The target is an archaeal ArsR family transcriptional regulator: MRIIDALLPQLRGSVQCSHVGLNLIFLLGHGLHMSGIIAHGFDPYELIELLERRGVSHPAALVLVCLLVKGPNDSSGLQNSCGIRQPEVSIGIAELRGLGILGIEAVRRNGRGRPRHLYSLCGGIDETLEPILLRARKKLDNLTLQIGKLEEIAAGSS

The starting design is a 65-residue minibinder: SAAEALAAFMRDYREFREEFDEERDRGRGGDSRRSIIRRLRRQRRVELYEVLLFELIMMFLSRYS

Computed backbone of the complex, before any changes:
């Protein structure tokens, strides 16, 4: 038995997905405590894959997750942390800038040498990820609507 | 434990997601309205898993930010 089938049997019915999602978060949040137990269950690869399924490119997803987990970094740090080369970092940066979630600051070590760009997220995790999550919730609502319309037509046809 | 429950949720999601992606890629969908409803229900279930996982990860990262 799949865990979602065991925990949320109402998901198989006509229950609104957004309401069930809030109930699950409430139950998991209370049962797990906001503690290191949740930290041990988190895998950055899982977030990268989720972002990609939402249409974020692989380089952009890697850069985004690196900035979320490790904080601000320059291009060299991103290359090392993400395991990608400068052209891919640049692609990821451009995409995240286009989404309006990336901040860039020019910095110099001790006022010496050529300025480097320090990349950071403009807001916290909620401001960064909420637009993506909202779009996913709307997709769920649309799927529920489509299924309901087709079920009505099928019932009328039989 | 709570950590074990989260890990079980992640495994369940990945198994279901992989089954759905494999079925979709094989092109098993028919034209009948009943076949379309079944595919949309499976897609909705995958999307629901992903939304819940996103929300769980957001809660985690918010606590450690």
């Amino acid at each position: 038995m799949r865990i979602i089938d065991a925990l949320l049997p109402q998901l198989r019915g006509s229950v609104q997905c957004s309401h069930v999602g809030l109930n699950l978060i409430f139950l998991l949040g209370h049962g797990l405590h906001m503690s290191g137990i949740i930290a041990h269950g988190f895998d950055p690869y899982e977030l990268i894959e989720l972002l990609e399924r939402r249409g974020v490119s692989h380089p952009a997803a890697l850069v985004l997750v690196c900035l979320l987990v490790k904080g601000p970094n320059d291009s060299s740090g991103l290359q090392n942390s993400c395991g990608i080369r400068q052209p891919e970092v640049s692609i990821g940066i451009a995409e995240l800038r286009g989404l309006g979630i990336l901040g860039i600051e020019a910095v110099r070590r001790n006022g010496r040498g050529r300025p480097r760009h320090l990349y950071s997220l403009c807001g916290g995790i909620d401001e960064t990820l909420e637009p993506i999550l909202l779009r996913a919730r709307k997709k769920l609502d649309n799927l529920t609507l489509q299924i309901g319309k087709l079920e009505e037509i099928a019932a009328g046809s039989s | 434990s709570a950590a074990e429950a989260l890990a079980a949720f992640m495994r369940d999601y990945r198994e279901f997601r992989e089954e759905f992606d494999e079925e979709r890629d094989r092109g098993r969908g028919g034209d009948s309205r009943r076949s379309i409803i079944r595919r949309l229900r499976r897609q909705r279930r995958v999307e629901l898993y992903e939304v819940l996982l996103f929300e769980l990860i957001m809660m985690f990262l918010s606590r450690y930010s």

The site is mostly helical. It combines hydrophobic target residues such as L50, L133, L140 and I147 with charged ones such as E46, E49, R53, R54 and K139. The binder meets it with two helices, the second supplying most of the contacts. All structures and binding effects described here are computed, not measured.

The first variant carries V51->L in the binder's second helix, where valine touches target A136 and L140. In this binder, the mutation is predicted to reduce binding. Leucine keeps target L140 but trades A136 for R137, and binder R17 loses its salt bridge to target E49. The longer side chain may fit this space less well, and valine stays.

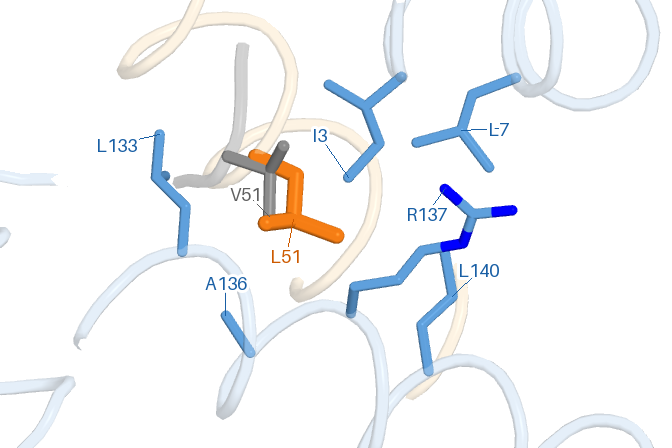
V51->L near target A136, R137 and L140, with the old side chain gray, the new one orange and target residues blue. These views use one predicted model apiece and draw its polar contacts as dashes; the discussion ignores those that don't recur across predictions.

One turn along the helix, F54->L replaces a ring that lies against target L50, L51, R54 and I132. Its predicted effect on binding, judged against the starting design, is an improvement. Leucine touches target L50, R54 and L133, and the binder shifts so that its Y13 reaches target L50. A smaller, more flexible hydrophobic residue probably lets the helices settle better. This mutation is carried forward.

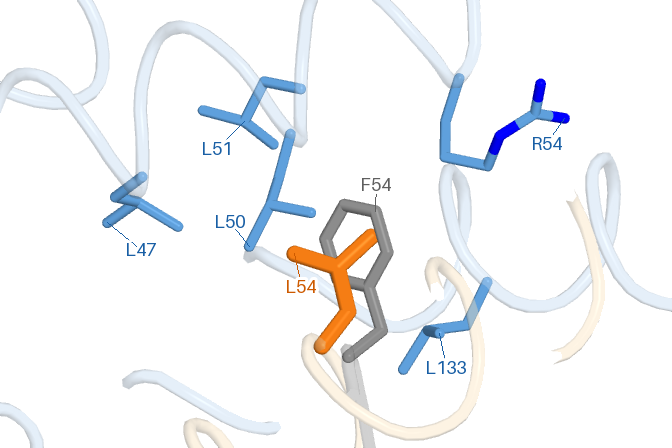
F54->L among target L50, L51, R54 and L133, with the old binder laid onto the new pose.

E50->R reverses the charge of a binder glutamate that touches target L50 and forms salt bridges with target R53 and R54. The variant is expected to fall far short of the best design so far in binding the target. It cannot be placed reliably, so there are no new contacts to interpret. Repulsion from the two target arginines is a likely cause.

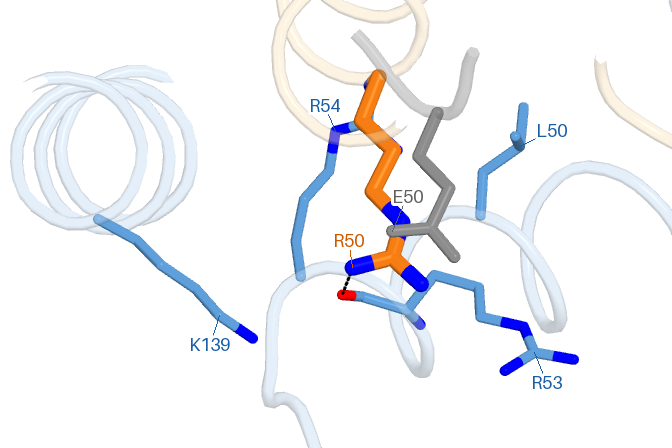
E50->R with target L50, R53, R54 and K139.

In the first helix, R14->P replaces an arginine paired with target E46. The change decreases the binder's predicted affinity. Proline makes no lasting contact, and the shifted binder also loses the bridge from its R17 to target E49. Proline lacks a backbone amide hydrogen, so it may disturb the helix as well as remove a charge pair.

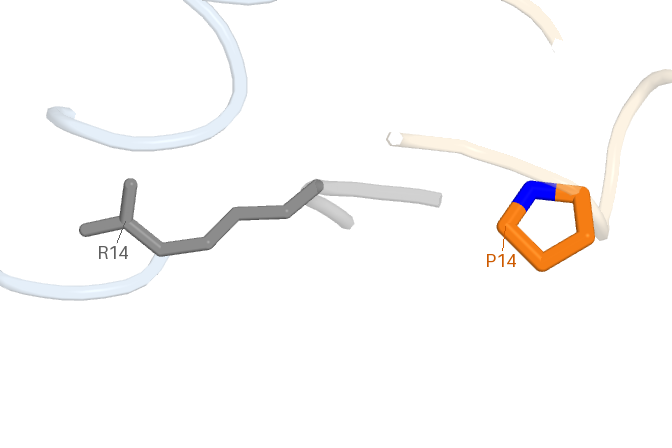
R14->P, with the old binder laid onto the new pose and no target residue near enough to draw.

A2->G trims a residue near the binder's N terminus that has no stable target contact in the best design so far. In this binder, the mutation leaves predicted binding about the same. The pose moves, but glycine finds no partner either, suggesting that the methyl group contributes little. Alanine is retained.

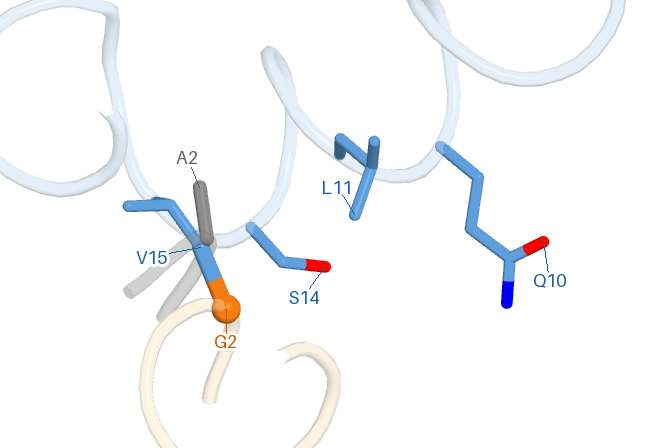
A2->G near target Q10, L11, S14 and V15.

V51->L now appears in the binder containing L54, where valine still touches target A136 and L140. Its computed effect on binding, judged against the best design so far, is a reduction. Leucine reaches target L7, R137 and L140, while binder Y13 leaves target L50. A similar result in two backgrounds suggests that this position suits the more compact valine.

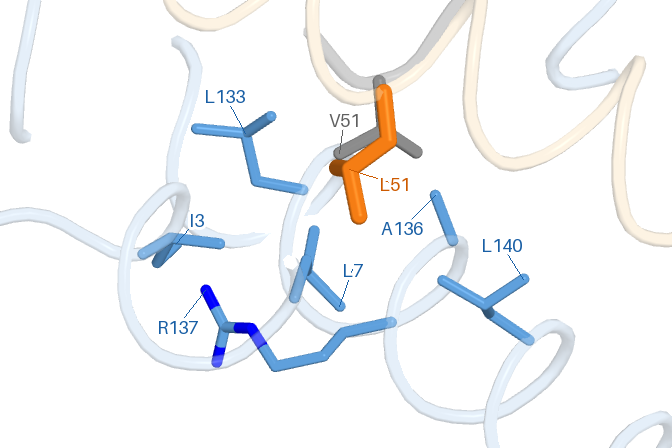
V51->L near target L7, A136, R137 and L140, with the old binder laid onto the new pose.

Near the end of the second helix, L61->E replaces a leucine resting against target I125. Given this mutation, the variant is expected to bind far more weakly than the best design so far. Glutamate has no steady partner, and binder S62 loses its hydrogen bond to target D126. A negative charge is probably unwelcome beside a hydrophobic patch and an aspartate.

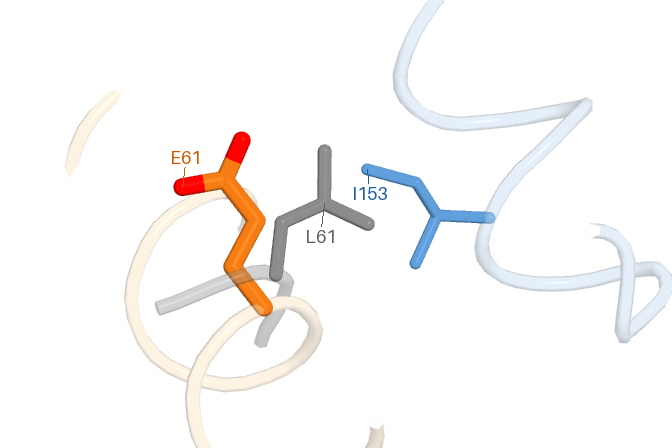
L61->E with target I153, the old binder laid onto the new pose.

M59->K changes a binder methionine that only grazes target R2, I4 and D5. The change decreases modelled affinity. In a shifted pose, lysine touches target I125 and L129 and pairs with D126, but also lies near the positive target R2. Binder R17 and D21 lose their bridges to target E49 and R53, so the new salt bridge seems to cost more elsewhere than it brings.

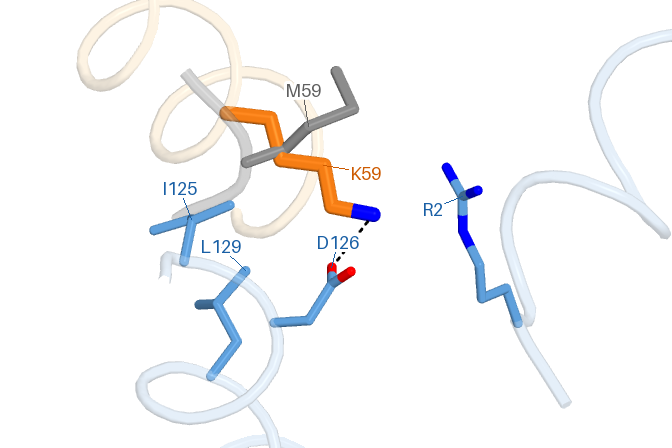
M59->K near target R2, I125, D126 and L129, with the old binder laid onto the new pose.

L40->F enlarges a second-helix residue that contacts target I147. In this binder, the mutation is predicted to reduce binding sharply. The ring touches target Q146, I147 and L150, but the pose shifts, and binder R33 loses contact with target L150. The added contacts do not explain so large a loss, though the bulk may push the helix out of position.

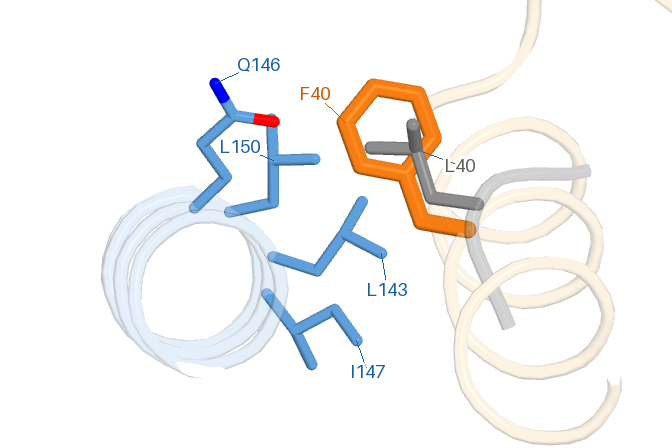
L40->F beside target L143, Q146, I147 and L150.

E47->W replaces a binder glutamate that forms salt bridges with target R54 and K139. Its predicted effect on binding, judged against the best design so far, is roughly neutral. Tryptophan lies along both residues and also reaches target L140 and L143. The added nonpolar contact may offset the lost charge pairs. Glutamate stays.

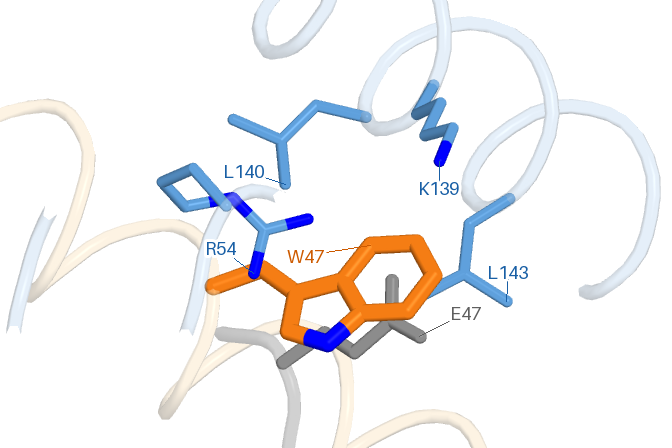
E47->W beside target R54, K139, L140 and L143.

L54->A shortens the binder leucine that touches target L50, R54 and L133. The variant is expected to fall far below the best design so far in binding, and no dependable pose emerges. Alanine probably leaves a hydrophobic gap. Together with the phenylalanine result, this suggests a preferred size near that of leucine.

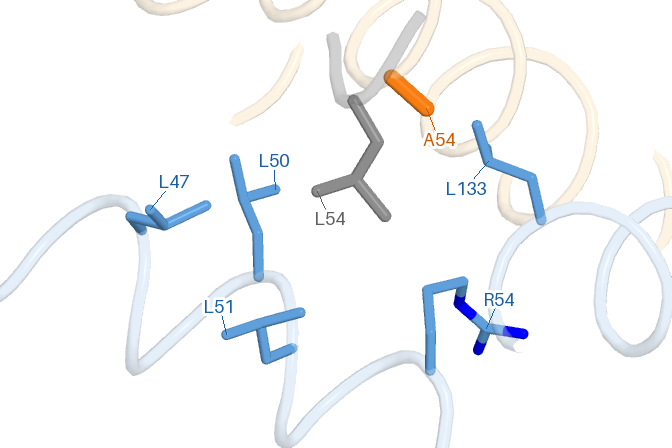
L54->A among target L50, R54 and L133, with the variant laid onto the earlier design's pose.

E50->Y puts an aromatic ring in place of the binder glutamate that touches target L50 and pairs with R53 and R54. The change increases the binder's predicted affinity. Tyrosine keeps those neighbors, reaches target I132 and A136, and hydrogen bonds to the backbone of target L50. As the pose adjusts, binder M10 meets target E49 and L50. Broader packing and the hydrogen bond apparently outweigh the lost salt bridges. The best design so far now carries F54->L + E50->Y.

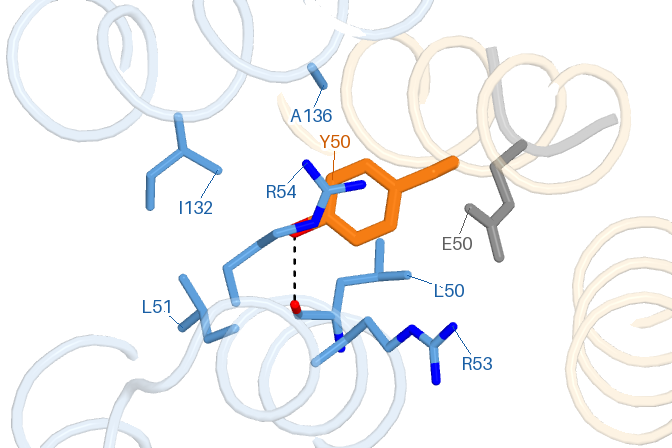
E50->Y among target L50, R53, R54, I132 and A136.

Y64->F removes a hydroxyl from the binder's tail, where tyrosine currently has no persistent target contact. In this binder, the mutation does not appreciably alter predicted binding. Phenylalanine is equally unengaged, which probably explains the result, and tyrosine is kept.

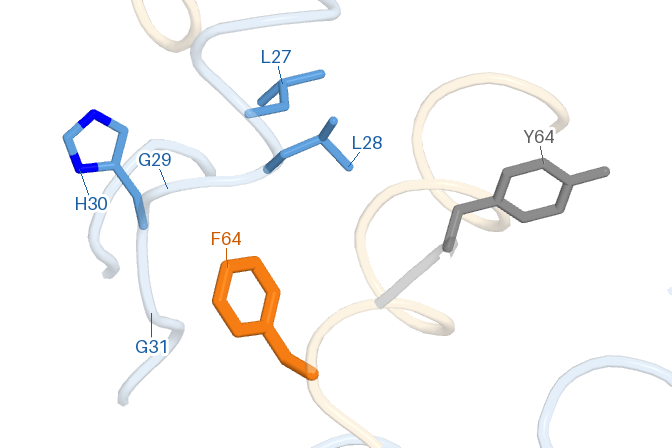
Y64->F near target L27, L28 and H30, with the old binder laid onto the new pose.

R17->E reverses a first-helix charge that pairs with target E49 but also lies against the like-charged target R53. Its computed effect on binding, judged against the best design so far, is a large reduction. Glutamate holds no contact, even with target R53, and binder M10 and R14 lose their contacts with target E49. Repulsion from that acidic residue may dislodge the helix.

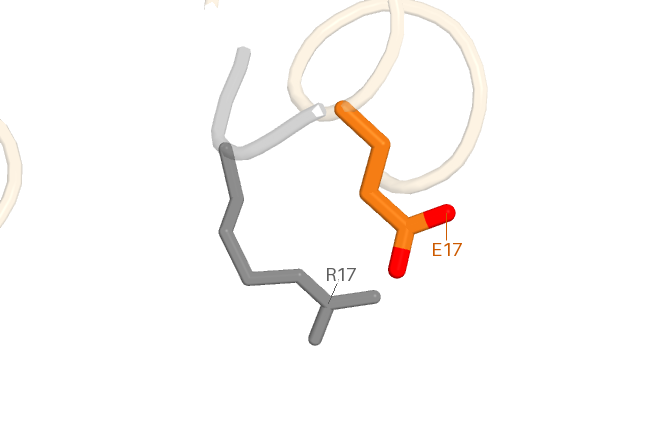
R17->E, with the old binder laid onto the new pose and no target residue near enough to draw.

Y50->D replaces the binder tyrosine that bonds to the backbone of target L50 and touches R53, R54, I132 and A136. The variant is expected to fall far short of the best design so far in binding. Aspartate forms salt bridges with both target arginines, but loses the backbone bond and the reach to target I132 and A136. Matching charge seems a poor substitute for filling this space.

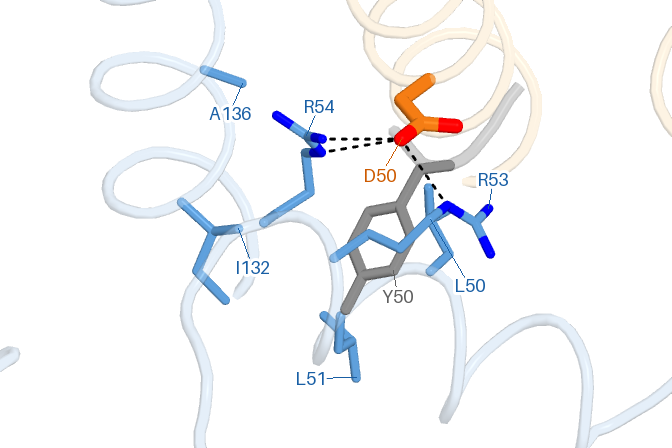
Y50->D among target L50, R53, R54, I132 and A136.

E47->Q neutralizes the binder glutamate that now pairs with target R54 and touches K139 and L140. The change greatly decreases predicted affinity. Glutamine hydrogen bonds to target R54 and the backbone of target A136, but the binder shifts and its M10 and R14 lose contacts. Glutamine may give up the charge without tryptophan's compensating bulk, although tryptophan was tested before binder Y50 was present.

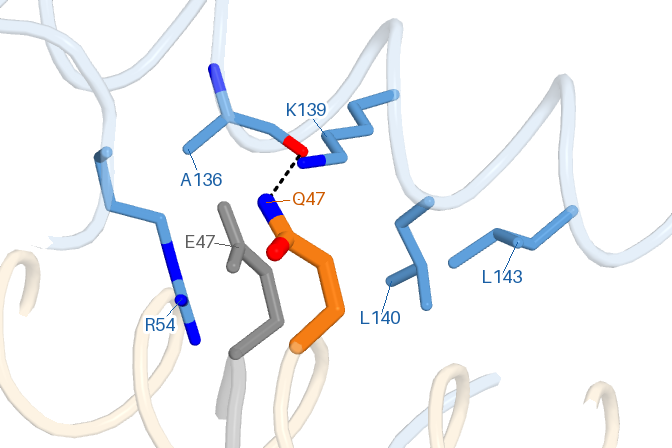
E47->Q beside target R54, A136, K139, L140 and L143.

The best design overall carries F54->L + E50->Y. Its interface is modelled with confidence, and it is predicted to bind far better than the starting design.

Its sequence is: SAAEALAAFMRDYREFREEFDEERDRGRGGDSRRSIIRRLRRQRRVELYYVLLLELIMMFLSRYS

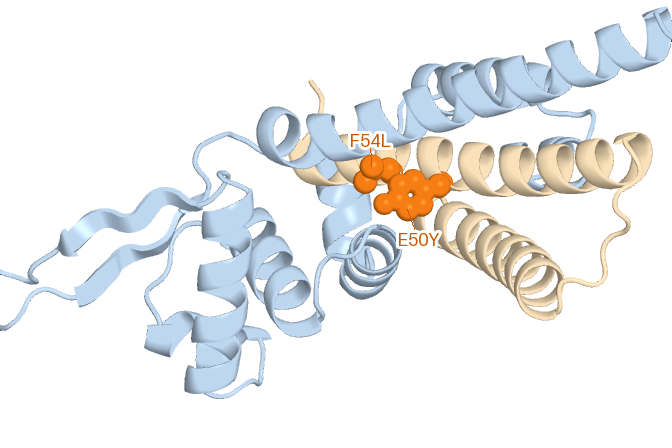
The final complex, with the target pale blue, the binder pale orange and the side chains that differ from the start as orange spheres.

Against this target, the predictions favor a second helix with carefully sized side chains. Binder position 50 does best with tyrosine, which lies against target R53 and R54 while bonding to the backbone of target L50. Binder positions 40, 54 and 61 favor leucine, facing target I147, L133 and I125 respectively, and binder position 51 favors the smaller valine. Around this core, the predictions favor binder R14 and R17 near target E49, and binder E47 near target R54, with tryptophan tolerated there in the one background tested.

Binder positions 2 and 64 appear indifferent to the small changes tried. The predictions argue against proline at binder position 14, negative charge at 17 or 61, lysine at 59, glutamine at 47, and arginine or aspartate at 50. They also disfavor extra bulk at 40 or 51 and a side chain as small as alanine at 54.